# Mutating a minibinder against an Enterobacterales DNA-packaging protein

The target was a DNA-packaging protein from Enterobacterales, or possibly one domain of it. Its binding site lay on helices and combined a hydrophobic patch with several charged side chains, most of them acidic.

Target sequence: MIELVTLGEVKDHCRIDGDYSDNDLLGKIRAASSAIIRFCQGSRDKIVDANNRPLESEECSLAREATLRLVTKLYRDPDGATMRDLKQGELPFDVTMLIWDLRLPTIL

Starting minibinder, 88 residues: SNFDYKKAIDFLKKNSKDEYKFLKKMAEHLKKSLEEGDEKEVSFVARMIGRFLKHVVKKYGLDIPVDDFSKEEKIELADDMLEYFEKQ

The predicted pose of the binder on its target:
């Protein structure tokens, strides 16, 4: 399981107090992280290490922001357009604009 | 040196409709963020436009100057780009 953002980061961003949503948020973090990594497959080695831990790179910084936006959308509107897009393998524009160029293979 | 986004737009219109559309969507999003007063999003979108234009220059081997946008340039960028898109 890949987690590009922490539970604490999501809670701070969404201004969530307490632990009552922790399991639901972790599920969303994992789903969003998986979707972002799948989108950025060509840049995976610039985003996570061999243990699937986030790296200290600009690529990872953008992937983490994209993940945070995606989790926020899923949290605020769990049955809305974002969930329908994900089921069709699609990401919202304000997510893809951050990571568009991360889909491309690294030049050797 | 200034970034010549007009040359990049002209090139993309002729050579990559998908990238042309994507750049236009970013310009539209930048303008919307400016109208809403969302300064954090304005900074992100302007950075992504710059990053995307640098990507286009590198991908296609274009001889176009590449620079970062100032805060003032980020504000003017959306209107200038959208006006140019409408002339296409």
């Amino acid at each position: 399981m890949i987690e590009l953002v922490t539970l604490g980061e999501v809670k701070d961003h969404c201004r969530i107090d307490g632990d009552y949503s922790d399991n639901d948020l972790l599920g969303k973090i994992r789903a969003a992280s998986s979707a972002i990594i799948r989108f950025c497959q060509g840049s995976r080695d610039k985003i996570v290490d061999a243990n699937n831990r986030p790296l200290e790179s600009e690529e990872c910084s953008l992937a983490r922001e994209a993940t945070l936006r995606l989790v926020t959308k899923l949290y605020r509107d769990p049955d809305g357009a974002t969930m329908r897009d994900l089921k069709q393998g699609e990401l919202p524009f304000d997510v893809t604009m951050l990571i568009w160029d991360l889909r491309l293979p690294t030049i050797l | 040196s200034n970034f010549d986004y007009k040359k990049a737009i002209d090139f993309l219109k002729k050579n990559s409709k998908d990238e042309y559309k994507f750049l236009k969507k970013m310009a539209e999003h930048l303008k919307k963020s400016l109208e809403e007063g969302d300064e954090k999003e304005v900074s992100f979108v302007a950075r992504m436009i710059g990053r995307f234009l640098k990507h286009v220059v590198k991908k296609y081997g274009l001889d176009i100057p590449v620079d970062d946008f100032s805060k003032e340039e980020k504000i003017e960028l959306a209107d200038d780009m959208l006006e140019y898109f409408e002339k296409q």

The target's patch comprised Leu62, Phe93, Met97, Leu98 and Trp100, accompanied by Glu58, Glu65, Arg69, Asp94, Thr96 and Asp101. The binder faced it with helices 2 and 3. Each candidate was made by mutating the best binder so far, here called the running best. All structures and binding outcomes came from structure prediction, and none was measured.

## 1. Phenylalanine 52 to tyrosine

Binder Phe52, on helix 3, lay against target Trp100. Introducing tyrosine was predicted to leave binding intact, and the starting design remained the running best. Tyr52 kept the same contact, suggesting that there was room for the added hydroxyl.

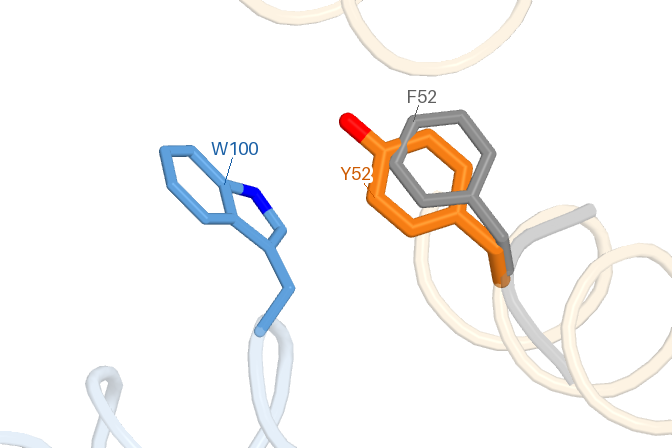
Phenylalanine 52 to tyrosine beside target Trp100, with the old side chain gray, the new one orange and the target blue. Throughout, dashed lines are the polar contacts of just the one model drawn; the text follows the consensus of the predictions, so the two can differ.

## 2. Positions 22, 29, 47 and 51

This candidate combined phenylalanine 22 to proline, histidine 29 to tryptophan, arginine 47 to tyrosine and arginine 51 to phenylalanine. On helix 2, Phe22 and His29 had covered target Phe93 and Met97, while on helix 3 both arginines had formed salt bridges with target Glu58.

In short, predicted binding was far worse, and the candidate was discarded. No reliable bound arrangement emerged. Proline may have disrupted its helix, and the salt bridges were no longer possible, but these effects could not be separated.

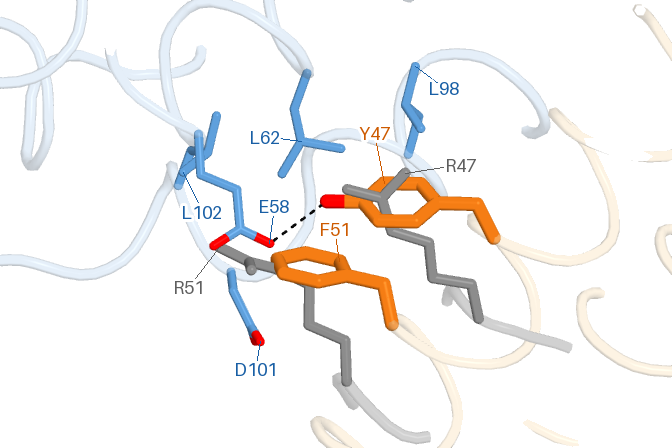
Arginine 51 to phenylalanine and arginine 47 to tyrosine, with target Glu58, Leu62 and Asp101.

## 3. Positions 22, 25, 48 and 55

The mutations were phenylalanine 22 to leucine, lysine 25 to leucine, methionine 48 to valine and histidine 55 to valine. Binder Phe22 and Lys25 had shared target Phe93. From helix 3, Met48 had reached target Leu62, Met97 and Leu98, and His55 had met target Asp101 and Leu104.

Here the mutations sharply lowered predicted binding and were dropped. The binder could not be placed with confidence, perhaps because smaller side chains left the patch poorly covered.

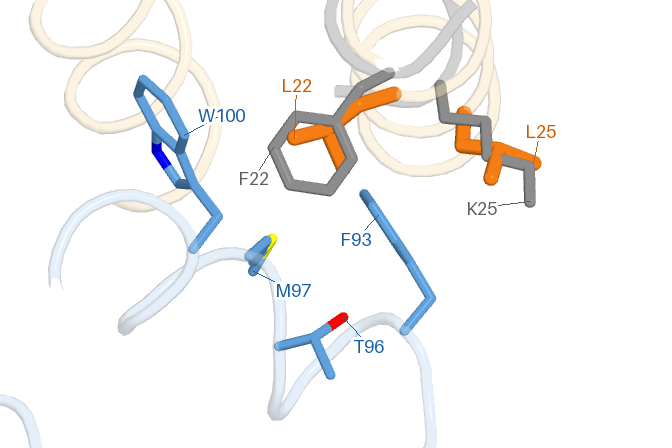
Phenylalanine 22 and lysine 25 to leucine, with target Phe93, Met97 and Trp100.

## 4. Lysine 58 to valine

Binder Lys58, on helix 3, only grazed target Ile107. Introducing valine left computed binding about the same, and it was not kept. Val58 made no lasting target contact, as suited an apparently peripheral position.

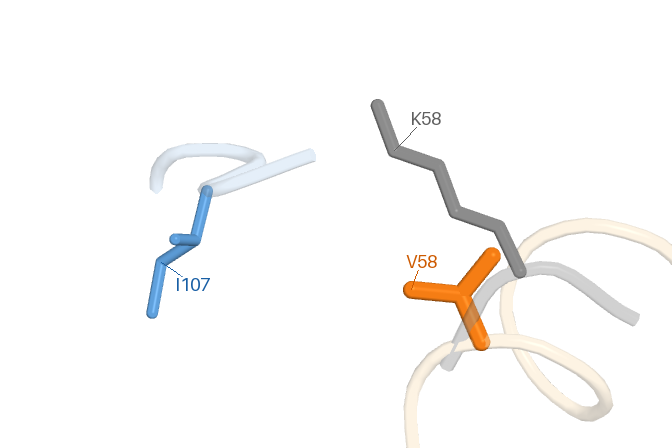
Lysine 58 to valine, with target Ile107.

## 5. Positions 41, 48, 51 and 52

Helix 3 received glutamate 41 to leucine, methionine 48 to glutamate, arginine 51 to lysine and phenylalanine 52 to arginine. Binder Glu41 had paired with target Arg69, and Arg51 with target Glu58 and Asp101. The other two had touched the hydrophobic patch.

The prediction, briefly, was far worse binding, and the set was rejected. No dependable complex was obtained. Pressing glutamate against a nonpolar surface would carry a desolvation cost, although that mutation was not tested alone.

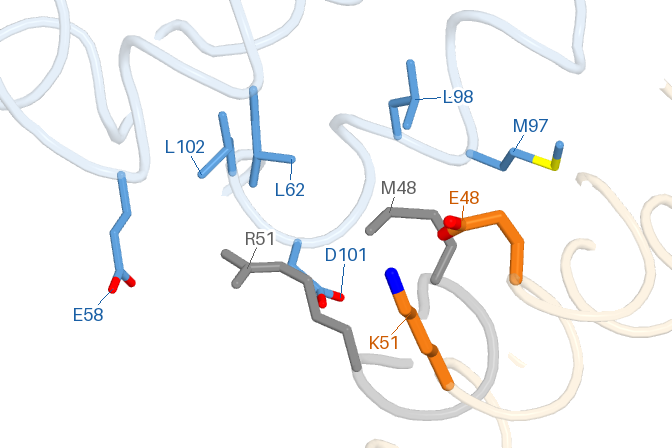
Arginine 51 to lysine and methionine 48 to glutamate, with target Glu58, Leu62, Met97, Leu98 and Asp101.

## 6. Lysine 21 to glutamate

Binder Lys21, on helix 2, had no persistent target contact. Here glutamate kept predicted binding steady and was not adopted. It also stayed clear of the target, which probably explained the tolerance of a reversed charge. Elsewhere, binder Phe44 gained contact with target Leu98.

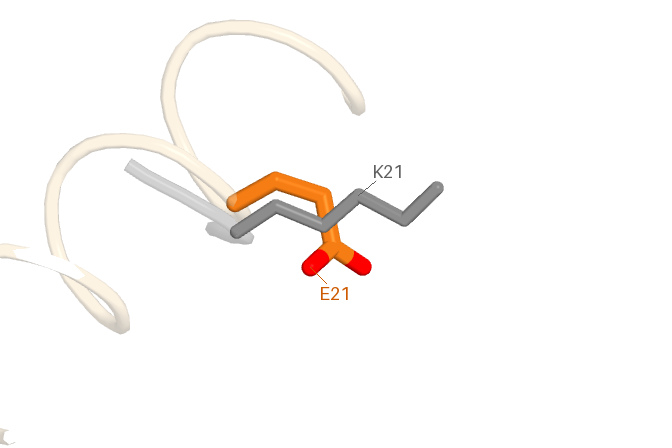
Lysine 21 to glutamate, with no target residue near enough to draw.

## 7. Arginine 47 to leucine

Binder Arg47 formed a salt bridge with target Glu58. Introducing leucine was predicted to preserve binding, and the running best stood. Leu47 had no stable target partner, while binder Phe44 gained target Leu98 and binder Arg51 lost its packing against target Asp101. The bridge from position 47 seemed dispensable, possibly because Arg51 still paired with the same glutamate.

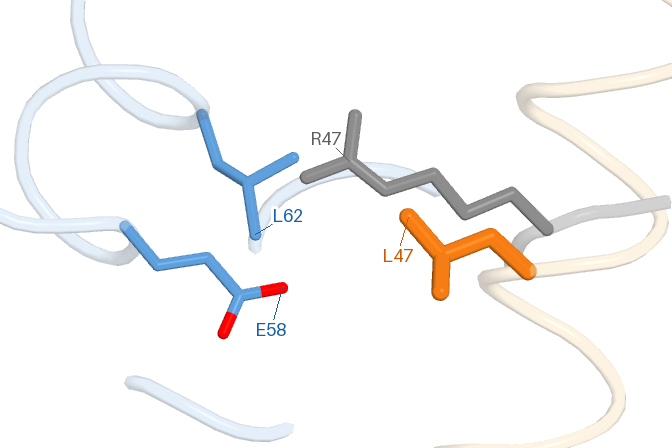
Arginine 47 to leucine, with target Glu58 and Leu62.

## 8. Positions 26, 47, 51 and 55

This candidate joined methionine 26 to valine, arginine 47 to leucine, arginine 51 to lysine and histidine 55 to arginine. Met26, on helix 2, had rested on target Phe93 and Met97. Both arginines had bridged to target Glu58, and Arg51 and His55 had contacted target Asp101.

In brief, binding was expected to be worse, and none was retained. Val26 merely brushed target Phe93, Leu47 had no steady partner, and Lys51 kept only the bridge to target Glu58, although Arg55 paired with target Asp101. Since Leu47 alone had been tolerated, lost packing at positions 26 and 51 was a plausible cause.

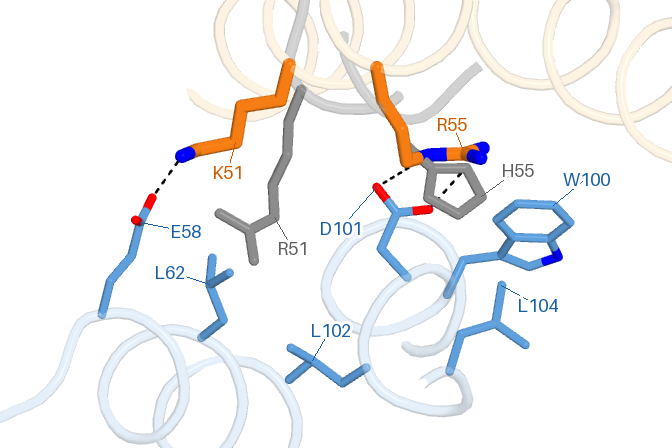
Arginine 51 to lysine and histidine 55 to arginine, with target Glu58, Leu62, Asp101 and Leu104.

## 9. Phenylalanine 52 to valine

The ring of binder Phe52 adjoined target Trp100. Here valine held modelled binding level and was not carried forward. Val52 still reached the tryptophan, and binder Phe44 added target Leu98, so an aromatic ring appeared unnecessary at position 52.

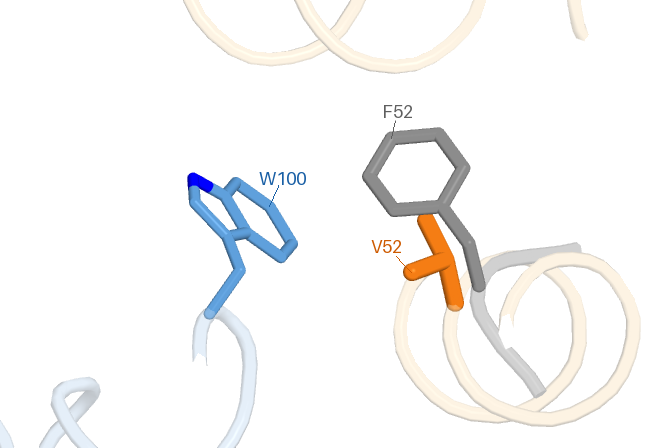
Phenylalanine 52 to valine, with target Trp100.

## 10. Positions 25, 41, 44 and 45

The mutations were lysine 25 to phenylalanine, glutamate 41 to valine, phenylalanine 44 to alanine and valine 45 to methionine. The original residues had contacted target Phe93, Arg69, Glu65 and Met97, respectively.

Introducing the set greatly lowered predicted binding, and it was discarded. The binder's placement became uncertain. Removing both a salt bridge and a large ring from helix 3 may have contributed, as may crowding at position 45.

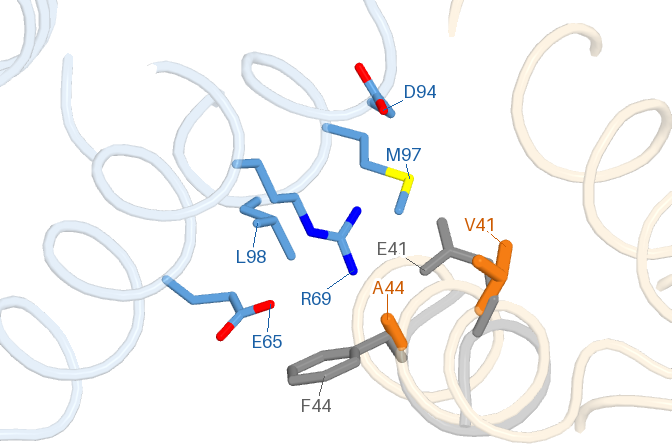
Glutamate 41 to valine and phenylalanine 44 to alanine, overlaid on the earlier design's pose, with target Glu65, Arg69, Asp94 and Met97.

## 11. Phenylalanine 22 to aspartate

Binder Phe22 nestled among target Phe93, Met97 and Trp100. The computed verdict on aspartate was far worse binding, so phenylalanine stayed. No credible bound position was found. A short, charged side chain presumably could not replace a ring in such nonpolar surroundings, and this single mutation marked position 22 as a likely anchor.

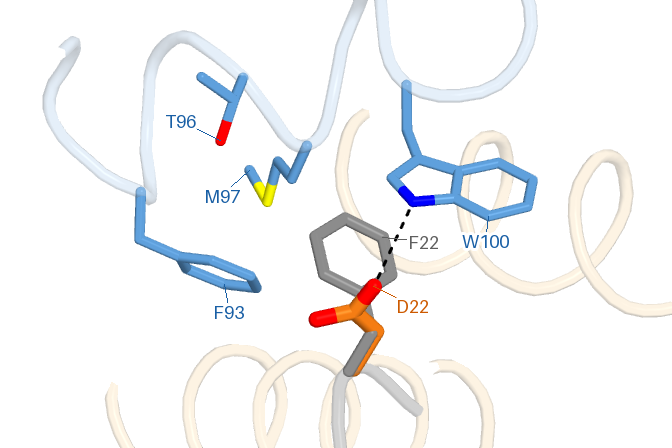
Phenylalanine 22 to aspartate, with target Phe93, Thr96, Met97 and Trp100.

## 12. Phenylalanine 52 to aspartate

Binder Phe52 touched only target Trp100. Here aspartate kept predicted binding steady, leaving the running best unchanged. Asp52 scarcely reached the tryptophan, but binder Glu19 hydrogen-bonded to it, and binder Phe22 and Phe44 gained target Thr96 and Leu98, respectively. The contrast with position 22 suggested that the cost of a substitution depended on how much of the patch the original residue covered.

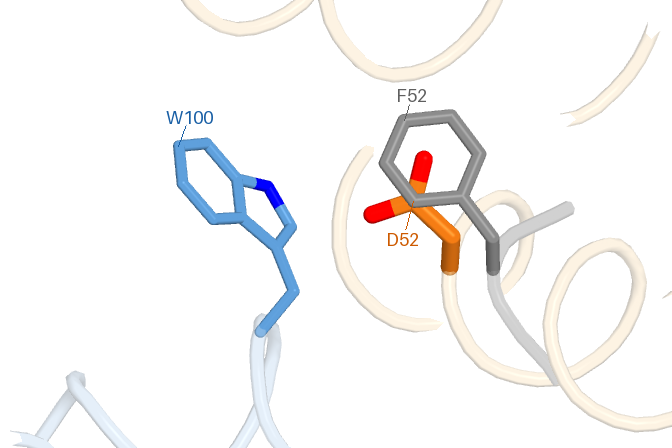
Phenylalanine 52 to aspartate, with target Trp100.

## 13. Glutamate 41 to leucine

Binder Glu41 formed a salt bridge with target Arg69. Introducing leucine was predicted to lower binding, and glutamate was retained. Leu41 found no consistent target contact. Binder Phe44 shifted from target Glu65 to Arg69, Asp94 and Leu98, while binder His29 lost target Met97 and binder Met48 lost target Leu62. The bridge may therefore have helped to position helix 3.

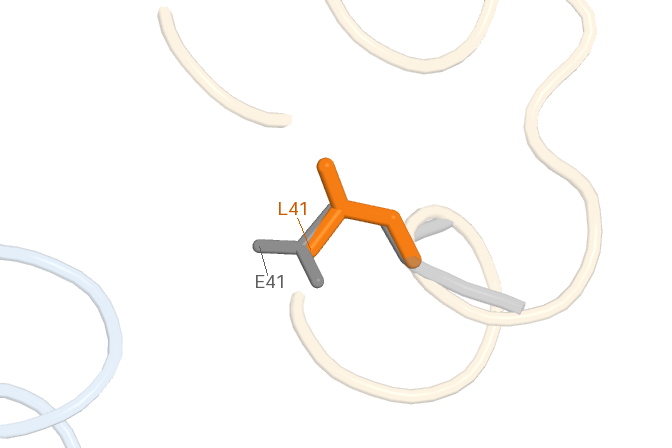
Glutamate 41 to leucine, with the old binder overlaid on the new pose and no target residue near enough to draw.

## 14. Histidine 29 to tyrosine

Binder His29, on helix 2, lay against target Phe93 and Met97. In short, tyrosine gave far better predicted binding, and this candidate became the running best.

Tyr29 kept both contacts and added target Asp94. Binder Phe44 left target Glu65 for Arg69, Asp94 and Met97, while binder Met48 lost target Leu62 and binder Arg51 lost its bridge to target Glu58. The longer aromatic side chain probably filled this end of the site more completely. A similar shift of Phe44 had accompanied weaker predicted binding in candidate 13, so that movement alone was an unlikely explanation.

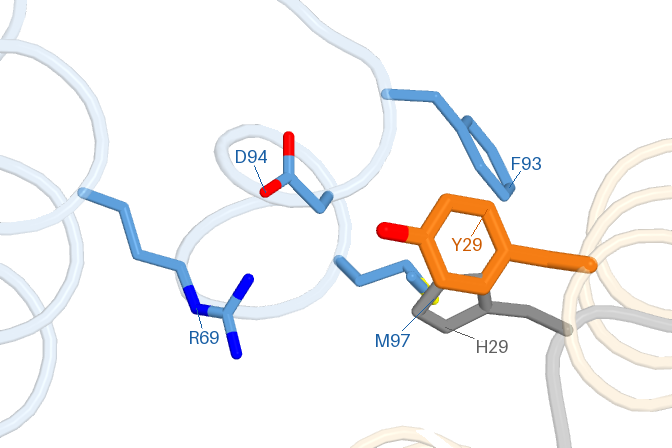
Histidine 29 to tyrosine, with target Arg69, Phe93, Asp94 and Met97.

## 15. Lysine 25 to arginine

With Tyr29 in place, binder Lys25 still leaned on target Phe93. Here arginine left computed binding essentially unchanged and was not adopted. Arg25 made the same contact, presumably because either long side chain could lie along the ring.

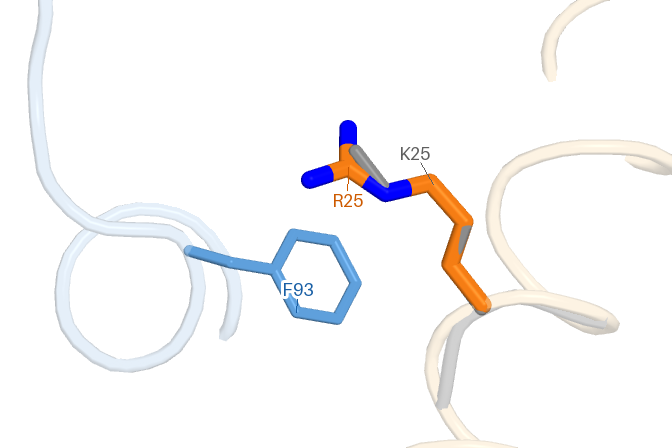
Lysine 25 to arginine, with target Phe93.

## 16. Positions 22, 44, 52 and 55

This candidate combined phenylalanine 22 to lysine, phenylalanine 44 to threonine, phenylalanine 52 to tyrosine and histidine 55 to methionine. In the running best, Phe22 covered target Phe93, Thr96, Met97 and Trp100, and Phe44 covered target Arg69, Asp94, Met97 and Leu98. The other two touched target Trp100.

Introducing these mutations lowered predicted binding, and they were dropped. Lys22 retained only target Trp100, and Thr44 just skimmed target Arg69 and Leu98. Tyr52 kept its contact, Met55 added target Asp101 and Leu104, and binder Arg47 and Arg51 regained bridges to target Glu58. These gains apparently could not offset the loss of the rings at 22 and 44, though no mutation was isolated.

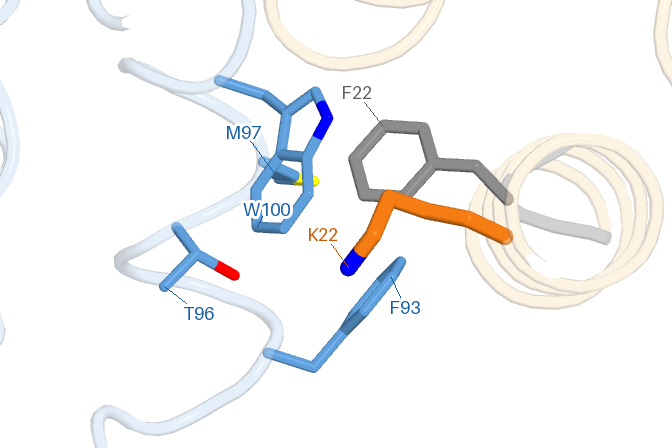
Phenylalanine 22 to lysine, with target Phe93, Thr96, Met97 and Trp100.

## 17. Glutamate 36 to alanine

Binder Glu36, on helix 2, had no regular partner on the target. The prediction for alanine amounted to no change, and it was not kept. Ala36 also lacked a partner, consistent with a position outside the interface.

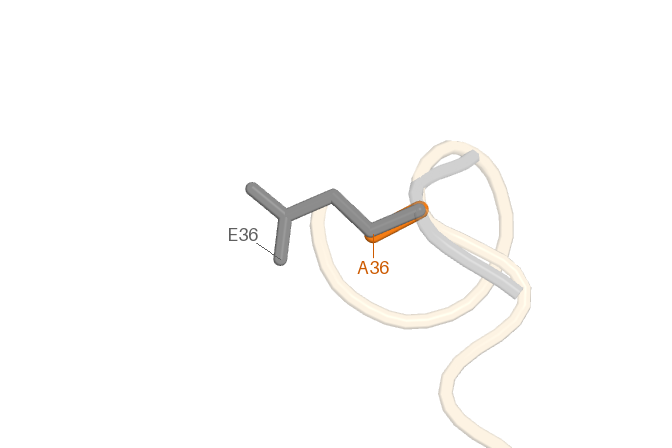
Glutamate 36 to alanine, with no target residue near enough to draw.

## 18. Positions 25, 50, 52 and 81

The mutations were lysine 25 to arginine, glycine 50 to valine, phenylalanine 52 to methionine and methionine 81 to valine. Lys25 had touched target Phe93, and Phe52 target Trp100. Neither Gly50 on helix 3 nor Met81 on helix 4 had engaged the target steadily.

Here the combination raised predicted binding and became the running best. Arg25 stayed on target Phe93, the other three made no sustained target contact, and binder His55 moved from target Trp100 to Asp101. The contacts did not explain the gain, and Arg25 alone had been neutral. Better packing within the binder was one possibility.

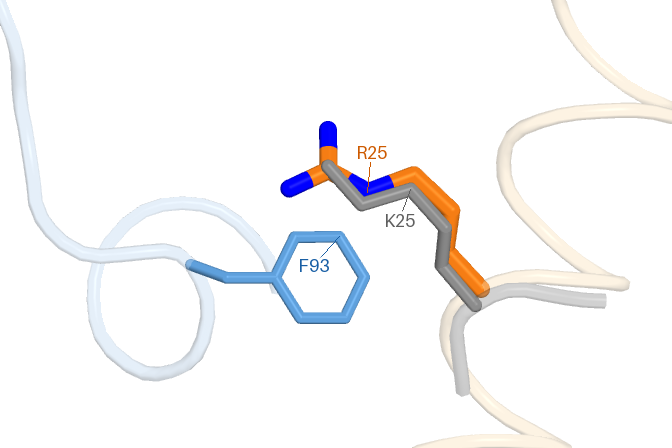
Lysine 25 to arginine, with target Phe93.

## 19. Methionine 48 to leucine

Binder Met48 sat against target Met97 and Leu98. Introducing leucine was predicted to lower binding severely, and methionine was retained. Leu48 touched the same pair, but binder Phe44 lost target Asp94 and Met97, and binder Glu41 no longer lay near the like charge of target Asp94. Branched leucine may have fitted less readily than flexible methionine and disturbed the neighbouring ring, although the contacts only partly explained so large an effect.

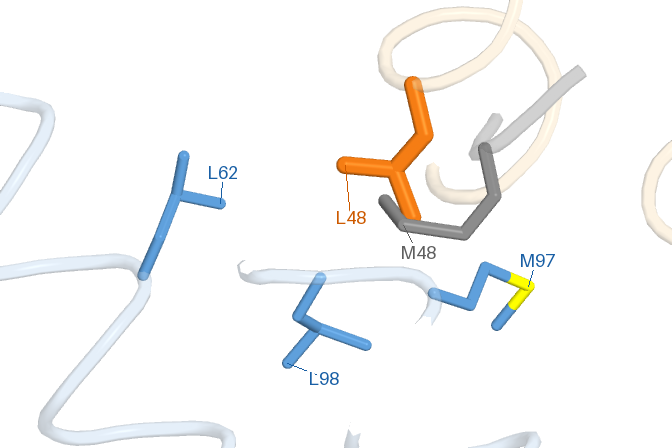
Methionine 48 to leucine, with target Leu62, Met97 and Leu98.

## The final design and the target's preferences

Candidate 18 was the best overall, with far better predicted binding than the starting design. It carried Tyr29 from candidate 14, together with Arg25, Val50, Met52 and Val81, and its interface was modelled with confidence.

Final sequence: SNFDYKKAIDFLKKNSKDEYKFLKRMAEYLKKSLEEGDEKEVSFVARMIVRMLKHVVKKYGLDIPVDDFSKEEKIELADDVLEYFEKQ

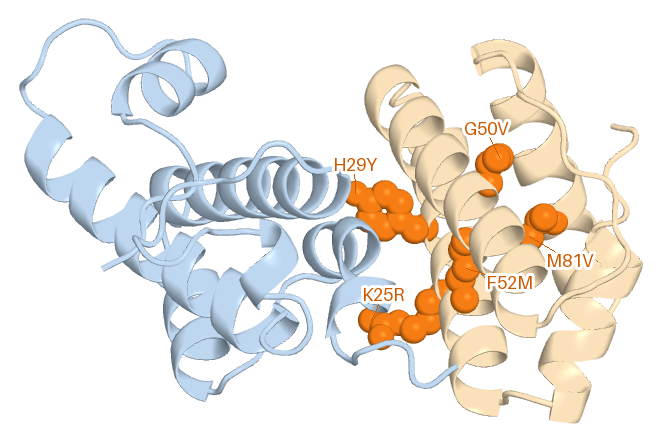
The final complex, with the target pale blue, the binder pale orange and side chains that differ from the start as orange spheres.

The predictions favored broad hydrophobic coverage of target Phe93, Met97, Leu98 and Trp100. In the binder, single mutations most clearly supported phenylalanine at 22, tyrosine at 29 and flexible, unbranched methionine at 48. Binder Met26, Phe44 and Val45 completed this surface, although they were mutated only in groups.

Around that core, the predictions favored complementary charges, particularly binder Glu41 opposite target Arg69. Binder Arg51 bridged target Glu58 and Asp101 in the final model, but its contribution was never isolated. Binder position 47 tolerated leucine, position 25 accepted lysine or arginine, and position 52 accepted widely differing side chains.

The changes to avoid, on these predictions, were a charge in place of binder Phe22, leucine at 41 or 48, and the simultaneous shortening of several side chains that covered the patch.